User: A threonine flanked by a serine and a cysteine sits in a loop of my target, a bacterial CULT domain-containing protein. How does this antibody Fv meet it?

The target: MSSTITTTRTARVDRTPLLLREPRSSGGAGLPDTAPGDETEVKDAAPLVCRRCRTVITGRDQAIVVNDAHLHAFFNPAGVVYEIRCFRQAPGCFIHGRPTTEFTWFNGYSWQFCLCSTCMTHLGWFFSAADFSFYGLIGNRLDAG

The starting Fv: VH: DVQLQESGPSLVKPSQTLSLTCSVTGDSITNQAWSWIRKFPGNRLEYMGYVTLNGRAFYNPSLKSRISITRDTSKNQYYLDLNSVTTEDTATYYCANFSQEYWGQGTLVTVSA VL: DIVLTQSPATLSVTPGNSVSLSCRASQSLIMFLHWYQQKSHESPRLLIKYAFQRASGIPSRFRGRGRGTRFRLSINSVETEDFGMYFCQQTYDFPFTFGGGTKLEIK

Computed backbone of the complex, before any changes:
Amino acid sequence: MSSTITTTRTARVDRTPLLLREPRSSGGAGLPDTAPGDETEVKDAAPLVCRRCRTVITGRDQAIVVNDAHLHAFFNPAGVVYEIRCFRQAPGCFIHGRPTTEFTWFNGYSWQFCLCSTCMTHLGWFFSAADFSFYGLIGNRLDAG
Amino acid sequence: DVQLQESGPSLVKPSQTLSLTCSVTGDSITNQAWSWIRKFPGNRLEYMGYVTLNGRAFYNPSLKSRISITRDTSKNQYYLDLNSVTTEDTATYYCANFSQEYWGQGTLVTVSA
Amino acid sequence: DIVLTQSPATLSVTPGNSVSLSCRASQSLIMFLHWYQQKSHESPRLLIKYAFQRASGIPSRFRGRGRGTRFRLSINSVETEDFGMYFCQQTYDFPFTFGGGTKLEIK
């Protein structure tokens, strides 16, 4: 159960390349593209799986809104665009590396890499702060289960 | 049709290394992750660890310094080594794929002087 | 480690009757809870994955339900082939722990 808010708040300066507003959902086959108020309360824990190996990563009911949107587009320092979706919990992920704020896309959050727990494909990032954490997962690396 | 078969000794002396082989047929072991699970007398199951598609292994912390899971892709086999065994390691050992839909038949290993 | 508590430890049932087996988790698992059957001298058999999804070839009389910390396996109209041990397992957090089991036996 989750909702997506289309409003994006201005973030503090980070070193990540310019954020795309309202990014195109190009690679998240089978993932819902929802906004707040468009989604009725749904008790659906349908799995989302790693596109490469089909390991269950999370459930659709784990989708959340962070910084007024579920779906975000970001550039990394090398100029690669990632379209990410936000989730509360993703038990199929393995969190790798020490937390760092360097080039964080979410002001106030440290990040670590998230890999598929079975095939080690890079699926996104685990973002953490003192009182909240979430998973930012690359939409085109997940499929409906 | 994936099939798994455990092989190895049925009796191991305390302080020795328990070594088991899982032979996989019907698929390449590089296409999945693979697990070792054991069942103690008294019906207690313990997940020991697994090896990923790229060969990295993850181990139950209770066994961390004693366990090794490896594979040989040319033989389509993966292995369990458990060091410094005691009688508390007496169990039936199973190999299984990561989703645990396919299991070997299990092999009883007794640790006894 | 996440603790799974199964109850009852033993359940006696006459074939044709229905039963429900309980698995309680020490923390929320979302849907990352699975059920296995193990008959004497056999390997475990996956019945239900992710709380409610029947594994391939599992009869519809087996149904899983639950959310969070409380999960149940229902068997409608128990058949003689259903007697044996039943285990729950979580895959929410490594190491993937099992419950202590419920023995289903003929009354």

Advisor: That is Thr118. VH Ala33, Thr52, Leu53 and Phe98 gather around it, while VL covers target Pro47, Val56, Gln62, Gln89 and Pro91. Numbering runs sequentially along each chain. All structures and binding outcomes here are computed predictions, not assay measurements.

User: What should I expect from a first round with VL Y92F, in CDR-L3?

Advisor: Expect stronger binding, probably, so this becomes the parent, the design that later swaps build on. Tyr92 hydrogen-bonds to target Gln89 and rests on Pro91. Phe92 gives up the bond but lies against both, suggesting that a plain ring suffices. The pose also shifts, bringing VL Phe52 onto target Ala45, so the gain may not be local.

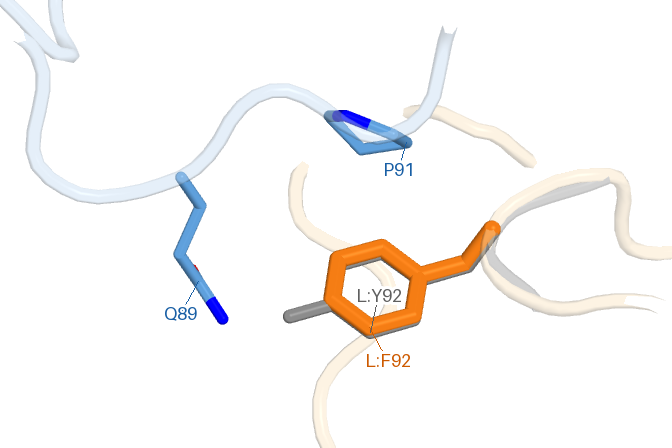
VL Y92F beside target Gln89 and Pro91, with the old side chain gray, the new one orange and the target blue. Only one of the repeated predictions is pictured each time, with dashes for its possible hydrogen bonds; the text follows the consensus of the predictions, so the two can differ.

User: Does VH L53Q, in CDR-H2, reduce affinity?

Advisor: No, predicted affinity stays about level, and the parent stands. Leu53 touches target Thr118 and Cys119 and makes a backbone-to-backbone hydrogen bond with Thr118. Glutamine loses the packing on Thr118 but keeps the rest, including that bond, which needs no particular side chain.

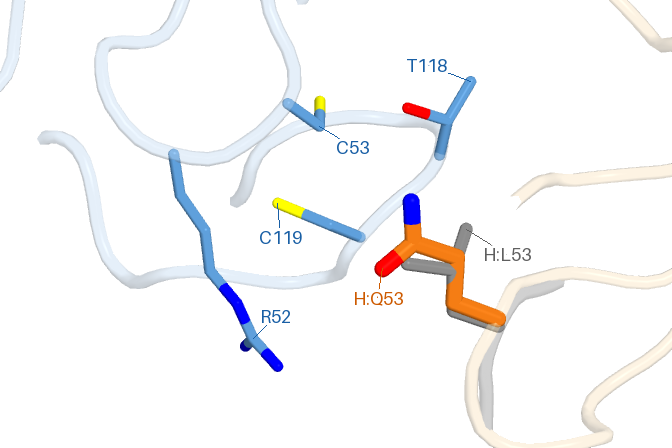
VH L53Q near target Arg52, Cys53, Thr118 and Cys119.

User: Is VH Y50F, also in CDR-H2, an improvement or a regression?

Advisor: A large predicted regression. Tyr50 hydrogen-bonds to the backbone of target Ser117. Phenylalanine lacks the hydroxyl, and the variant finds no reliable placement on the target. Unlike the hydroxyl at VL 92, this one appears to be an anchor.

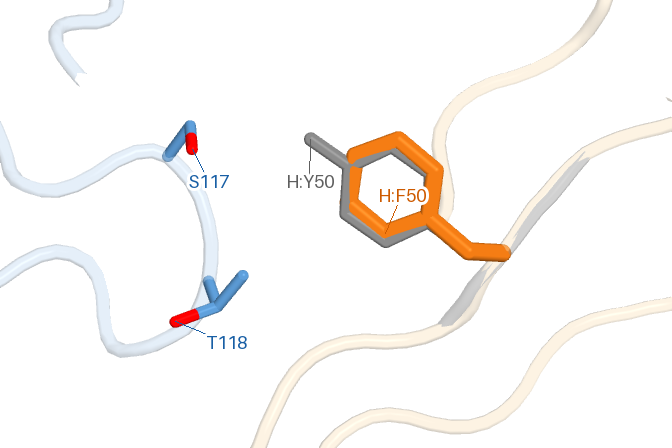
VH Y50F overlaid near target Ser117 and Thr118.

User: What would you expect from VH F98L, in CDR-H3?

Advisor: Weaker binding, likely. Leucine still touches target Thr118, as Phe98 does, but the pose moves: VH Ala33 and Thr52 lose Thr118, and VH Phe58 loses target Met120. The broad ring may seat the loop for its neighbours.

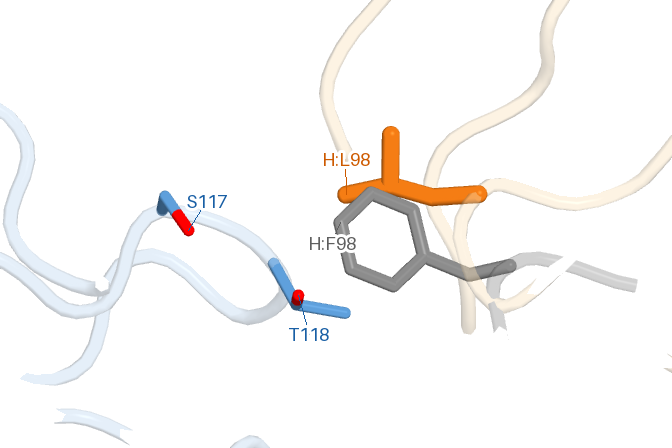
VH F98L with target Ser117 and Thr118.

User: Does VH F98Y lower affinity?

Advisor: No, it raises predicted affinity and joins the parent. Tyrosine keeps the ring against target Thr118, with a shift in pose. Its hydroxyl may suit this polar loop, though the contacts in this round show no new bond to explain the gain.

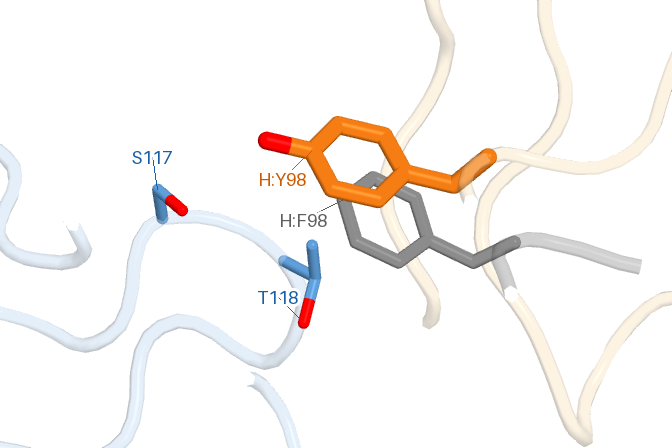
VH F98Y with target Ser117 and Thr118.

User: Is VH Y50L a step forward or back?

Advisor: A long step back in the predictions. Leucine has neither tyrosine's reach nor a group that can bond to the backbone of target Ser117, and no dependable pose emerges. Hydrophobic bulk alone seems insufficient here.

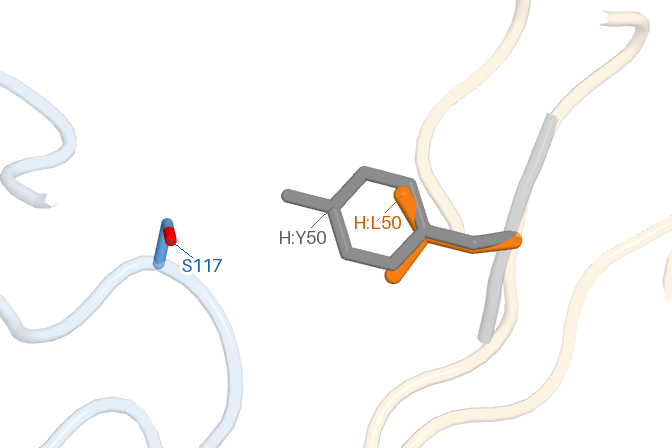
VH Y50L overlaid near target Ser117.

User: And what should I expect from VH Y50H?

Advisor: Expect much weaker binding, again without a trustworthy pose. Histidine is aromatic and can form hydrogen bonds, but it is shorter than tyrosine. It plausibly falls short of the target's Ser117 backbone.

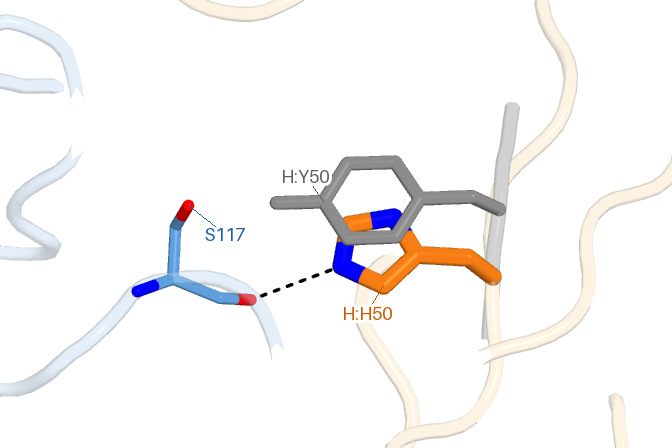
VH Y50H with target Ser117.

User: Does VH R56W, in CDR-H2, cost affinity?

Advisor: No, modelled affinity rises, and the swap is carried forward. Arg56 leans on target Phe94. In the shifted pose, Trp56 instead meets target Ala11, Val13 and Met120. These are all nonpolar, so a wide indole ring probably suits the area better than a charged side chain.

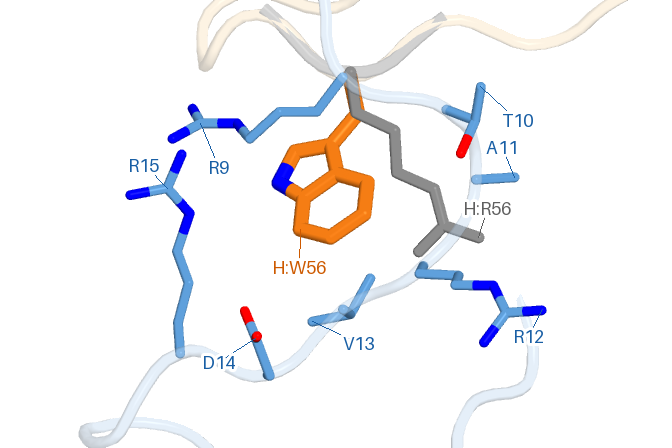
VH R56W beside the target stretch from Arg9 to Arg15, including Ala11 and Val13.

User: The next round pairs VH W56Y with VL Y50R, in CDR-L2. Improvement or regression?

Advisor: A large computed regression, with the Fv docking differently. VH Tyr56 lands on target Gly97, Arg98 and Pro99, away from the tryptophan's nonpolar partners. VL Arg50 only grazes target Thr55 and Val56, where the tyrosine lay against Val56. This round cannot divide the blame between the swaps.

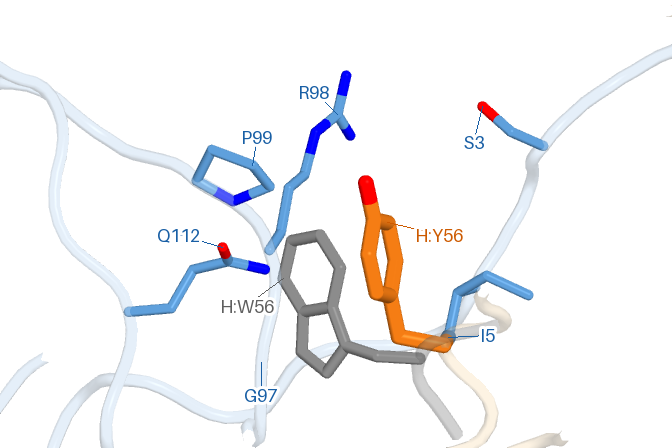
VH W56Y near target Gly97, Arg98 and Pro99.

User: What do you expect of VL I30Q, in CDR-L1?

Advisor: Far weaker binding, most likely. Ile30 nestles against target Gln62 and Pro91, and with glutamine there is no convincing pose. A compact, branched hydrocarbon presumably fits against the proline ring better than a flexible polar amide.

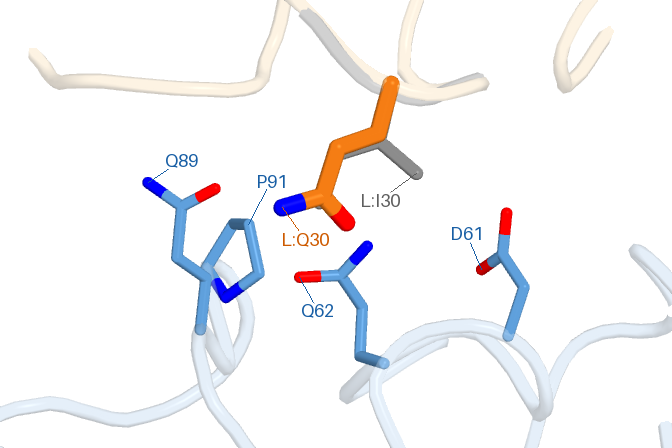
VL I30Q overlaid near target Asp61, Gln62, Gln89 and Pro91.

User: Does VH Y50K reduce affinity?

Advisor: Yes, predicted affinity falls, though less than with the earlier swaps here. Lysine is long enough to keep the hydrogen bond to the backbone of target Ser117, but VH Thr52 loses target Thr118 and VL Met31 loses target Gly59. Together, these variants suggest that the bond secures the pose and tyrosine's rigid ring refines the fit.

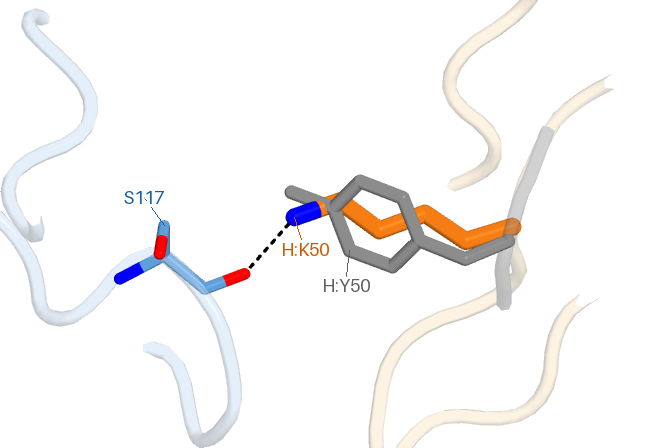
VH Y50K with target Ser117.

User: Is VH A57L, in CDR-H2, better or worse than the parent?

Advisor: Neither; it is predicted to perform on par and is not kept. Ala57 just brushes target Thr8, and after a shift in pose leucine makes no lasting contact. The added bulk apparently has nothing to rest on.

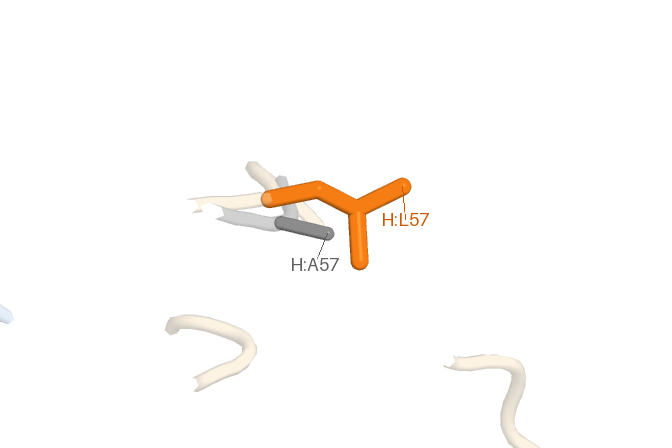
VH A57L, with no target residue close enough to be drawn.

User: What would VH L53H do?

Advisor: Expect roughly unchanged binding, so leucine stays. Although the pose shifts, histidine reproduces the backbone bond to target Thr118 and the packing on Thr118 and Cys119. As with glutamine, the position seems to tolerate polarity.

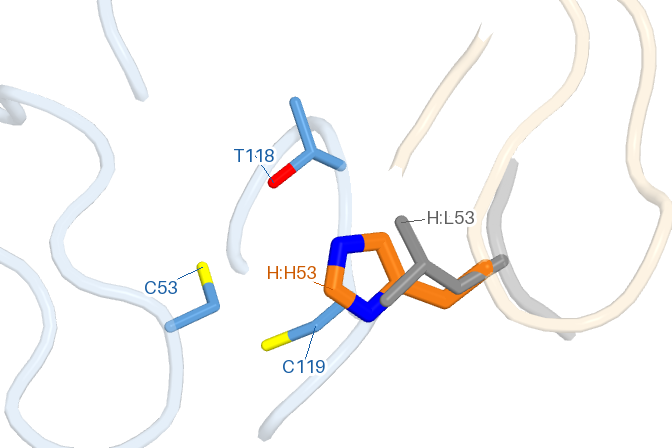
VH L53H with target Cys53, Thr118 and Cys119.

User: Do VH L53M and VL D93N, in CDR-L3, together reduce affinity?

Advisor: No, computed affinity rises, and both enter the parent. The pose adjusts, and Met53 keeps leucine's contacts while also reaching target Cys53, plausibly thanks to its longer, flexible chain. VL 93 loses a negative charge but has no stable target contact as either aspartate or asparagine. Neither swap is tested alone, so the credit belongs to the pair.

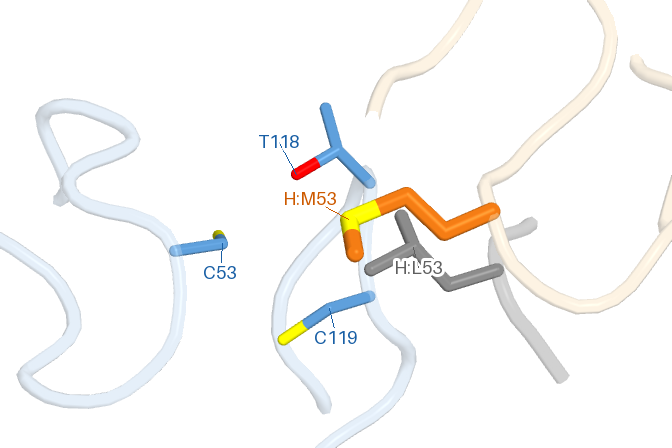
VH L53M with target Cys53, Thr118 and Cys119.

User: Is VL F52G, in CDR-L2, a gain or a loss?

Advisor: Neither, by prediction, and the parent keeps phenylalanine. Phe52 covers target Thr40 and Ala45, while glycine makes no persistent contact and the pose shifts. Removing a whole ring to so little effect suggests that this patch contributes little.

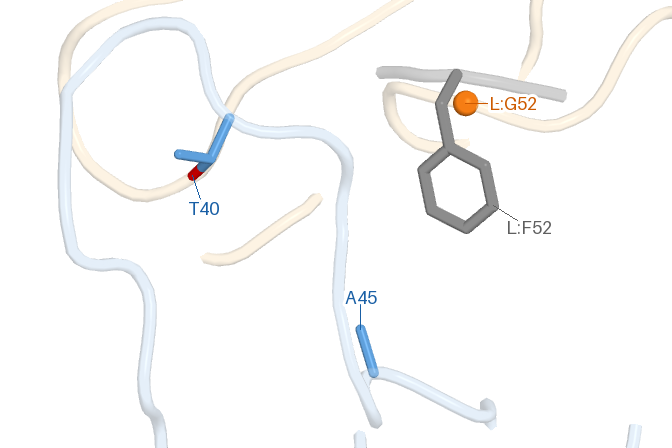
VL F52G with target Thr40 and Ala45.

User: What should I expect from VL Y50R by itself?

Advisor: Expect much weaker binding, with no credible pose. Tyr50 offers target Val56 a flat ring, and a charged arginine is probably a poor partner for that nonpolar side chain. This swap could therefore account for the earlier paired loss, leaving the effect of VH W56Y unknown.

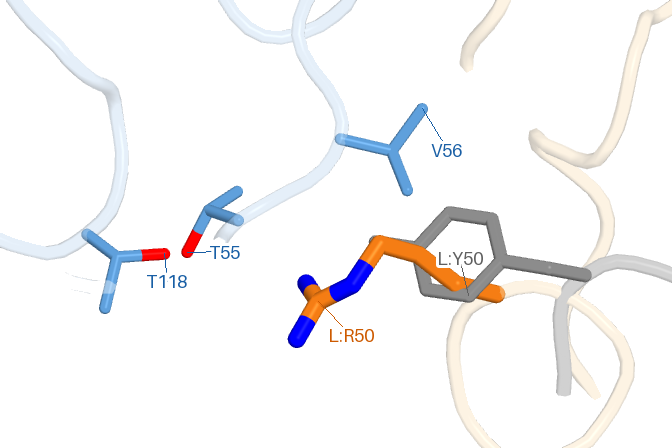
VL Y50R with target Thr55, Val56 and Thr118.

User: Does VH A33L, in CDR-H1, lower affinity?

Advisor: Yes, predicted affinity drops sharply. Ala33 sits against target Thr118, whereas leucine only skims Ser117. As the pose shifts, VH Tyr50 and Met53 lose their hydrogen bonds to the target backbone, and VH Tyr98 loses Thr118. The larger side chain seems to wedge the loop out of its seat.

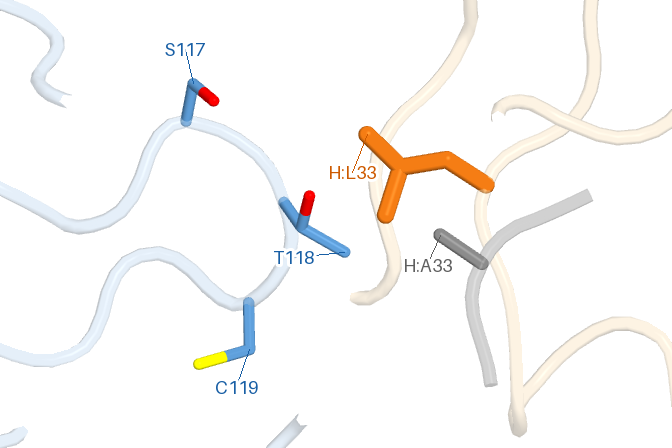
VH A33L with target Ser117, Thr118 and Cys119.

User: Which design comes out best overall?

Advisor: The one carrying VH L53M, R56W and F98Y with VL Y92F and D93N. It is predicted to bind far better than the start, with a confidently modelled interface.

Its sequence: VH: DVQLQESGPSLVKPSQTLSLTCSVTGDSITNQAWSWIRKFPGNRLEYMGYVTMNGWAFYNPSLKSRISITRDTSKNQYYLDLNSVTTEDTATYYCANYSQEYWGQGTLVTVSA VL: DIVLTQSPATLSVTPGNSVSLSCRASQSLIMFLHWYQQKSHESPRLLIKYAFQRASGIPSRFRGRGRGTRFRLSINSVETEDFGMYFCQQTFNFPFTFGGGTKLEIK

In this model, VH Tyr98 hydrogen-bonds to target Ser117, which may explain its edge over phenylalanine, and VH Asn54 bonds to the backbone of target Cys119. VH Trp56 now lies on target Phe94, His96 and Met120, so its earlier contacts with Ala11 and Val13 deserve caution. VL framework Arg67 forms a salt bridge with target Asp61.

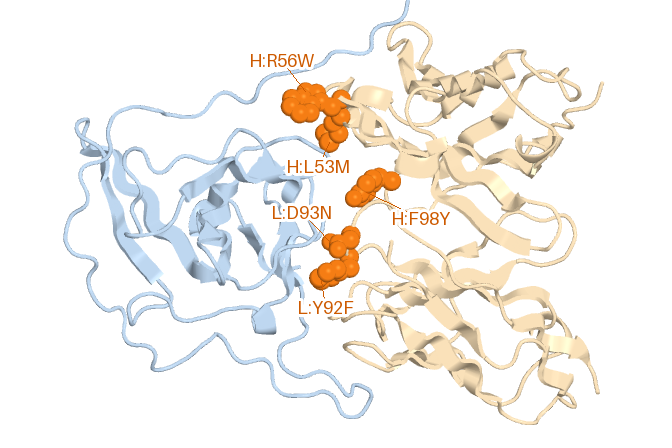
The whole final complex, with the target pale blue, the binder pale orange and the side chains that differ from the start as orange spheres.

User: So what does this target want from a binder?

Advisor: The predictions favor a close grip on the target loop from Ser117 to Met120. That means a small residue at VH 33, tyrosine at VH 50 to reach the Ser117 backbone, and an aromatic ring at VH 98, preferably tyrosine. VH 53 bonds through its backbone and accepts varied side chains, with methionine in the best design, while tryptophan at VH 56 suits the surface around Met120.

On the VL side, they favor nonpolar packing: isoleucine at 30 and phenylalanine at 92 against target Pro91, and the tyrosine ring at 50 against target Val56. VH 57 and VL 52 appear to matter little. They argue against bulk at VH 33, replacing VH Tyr50, losing the ring at VH 98, a polar amide at VL 30 and arginine at VL 50.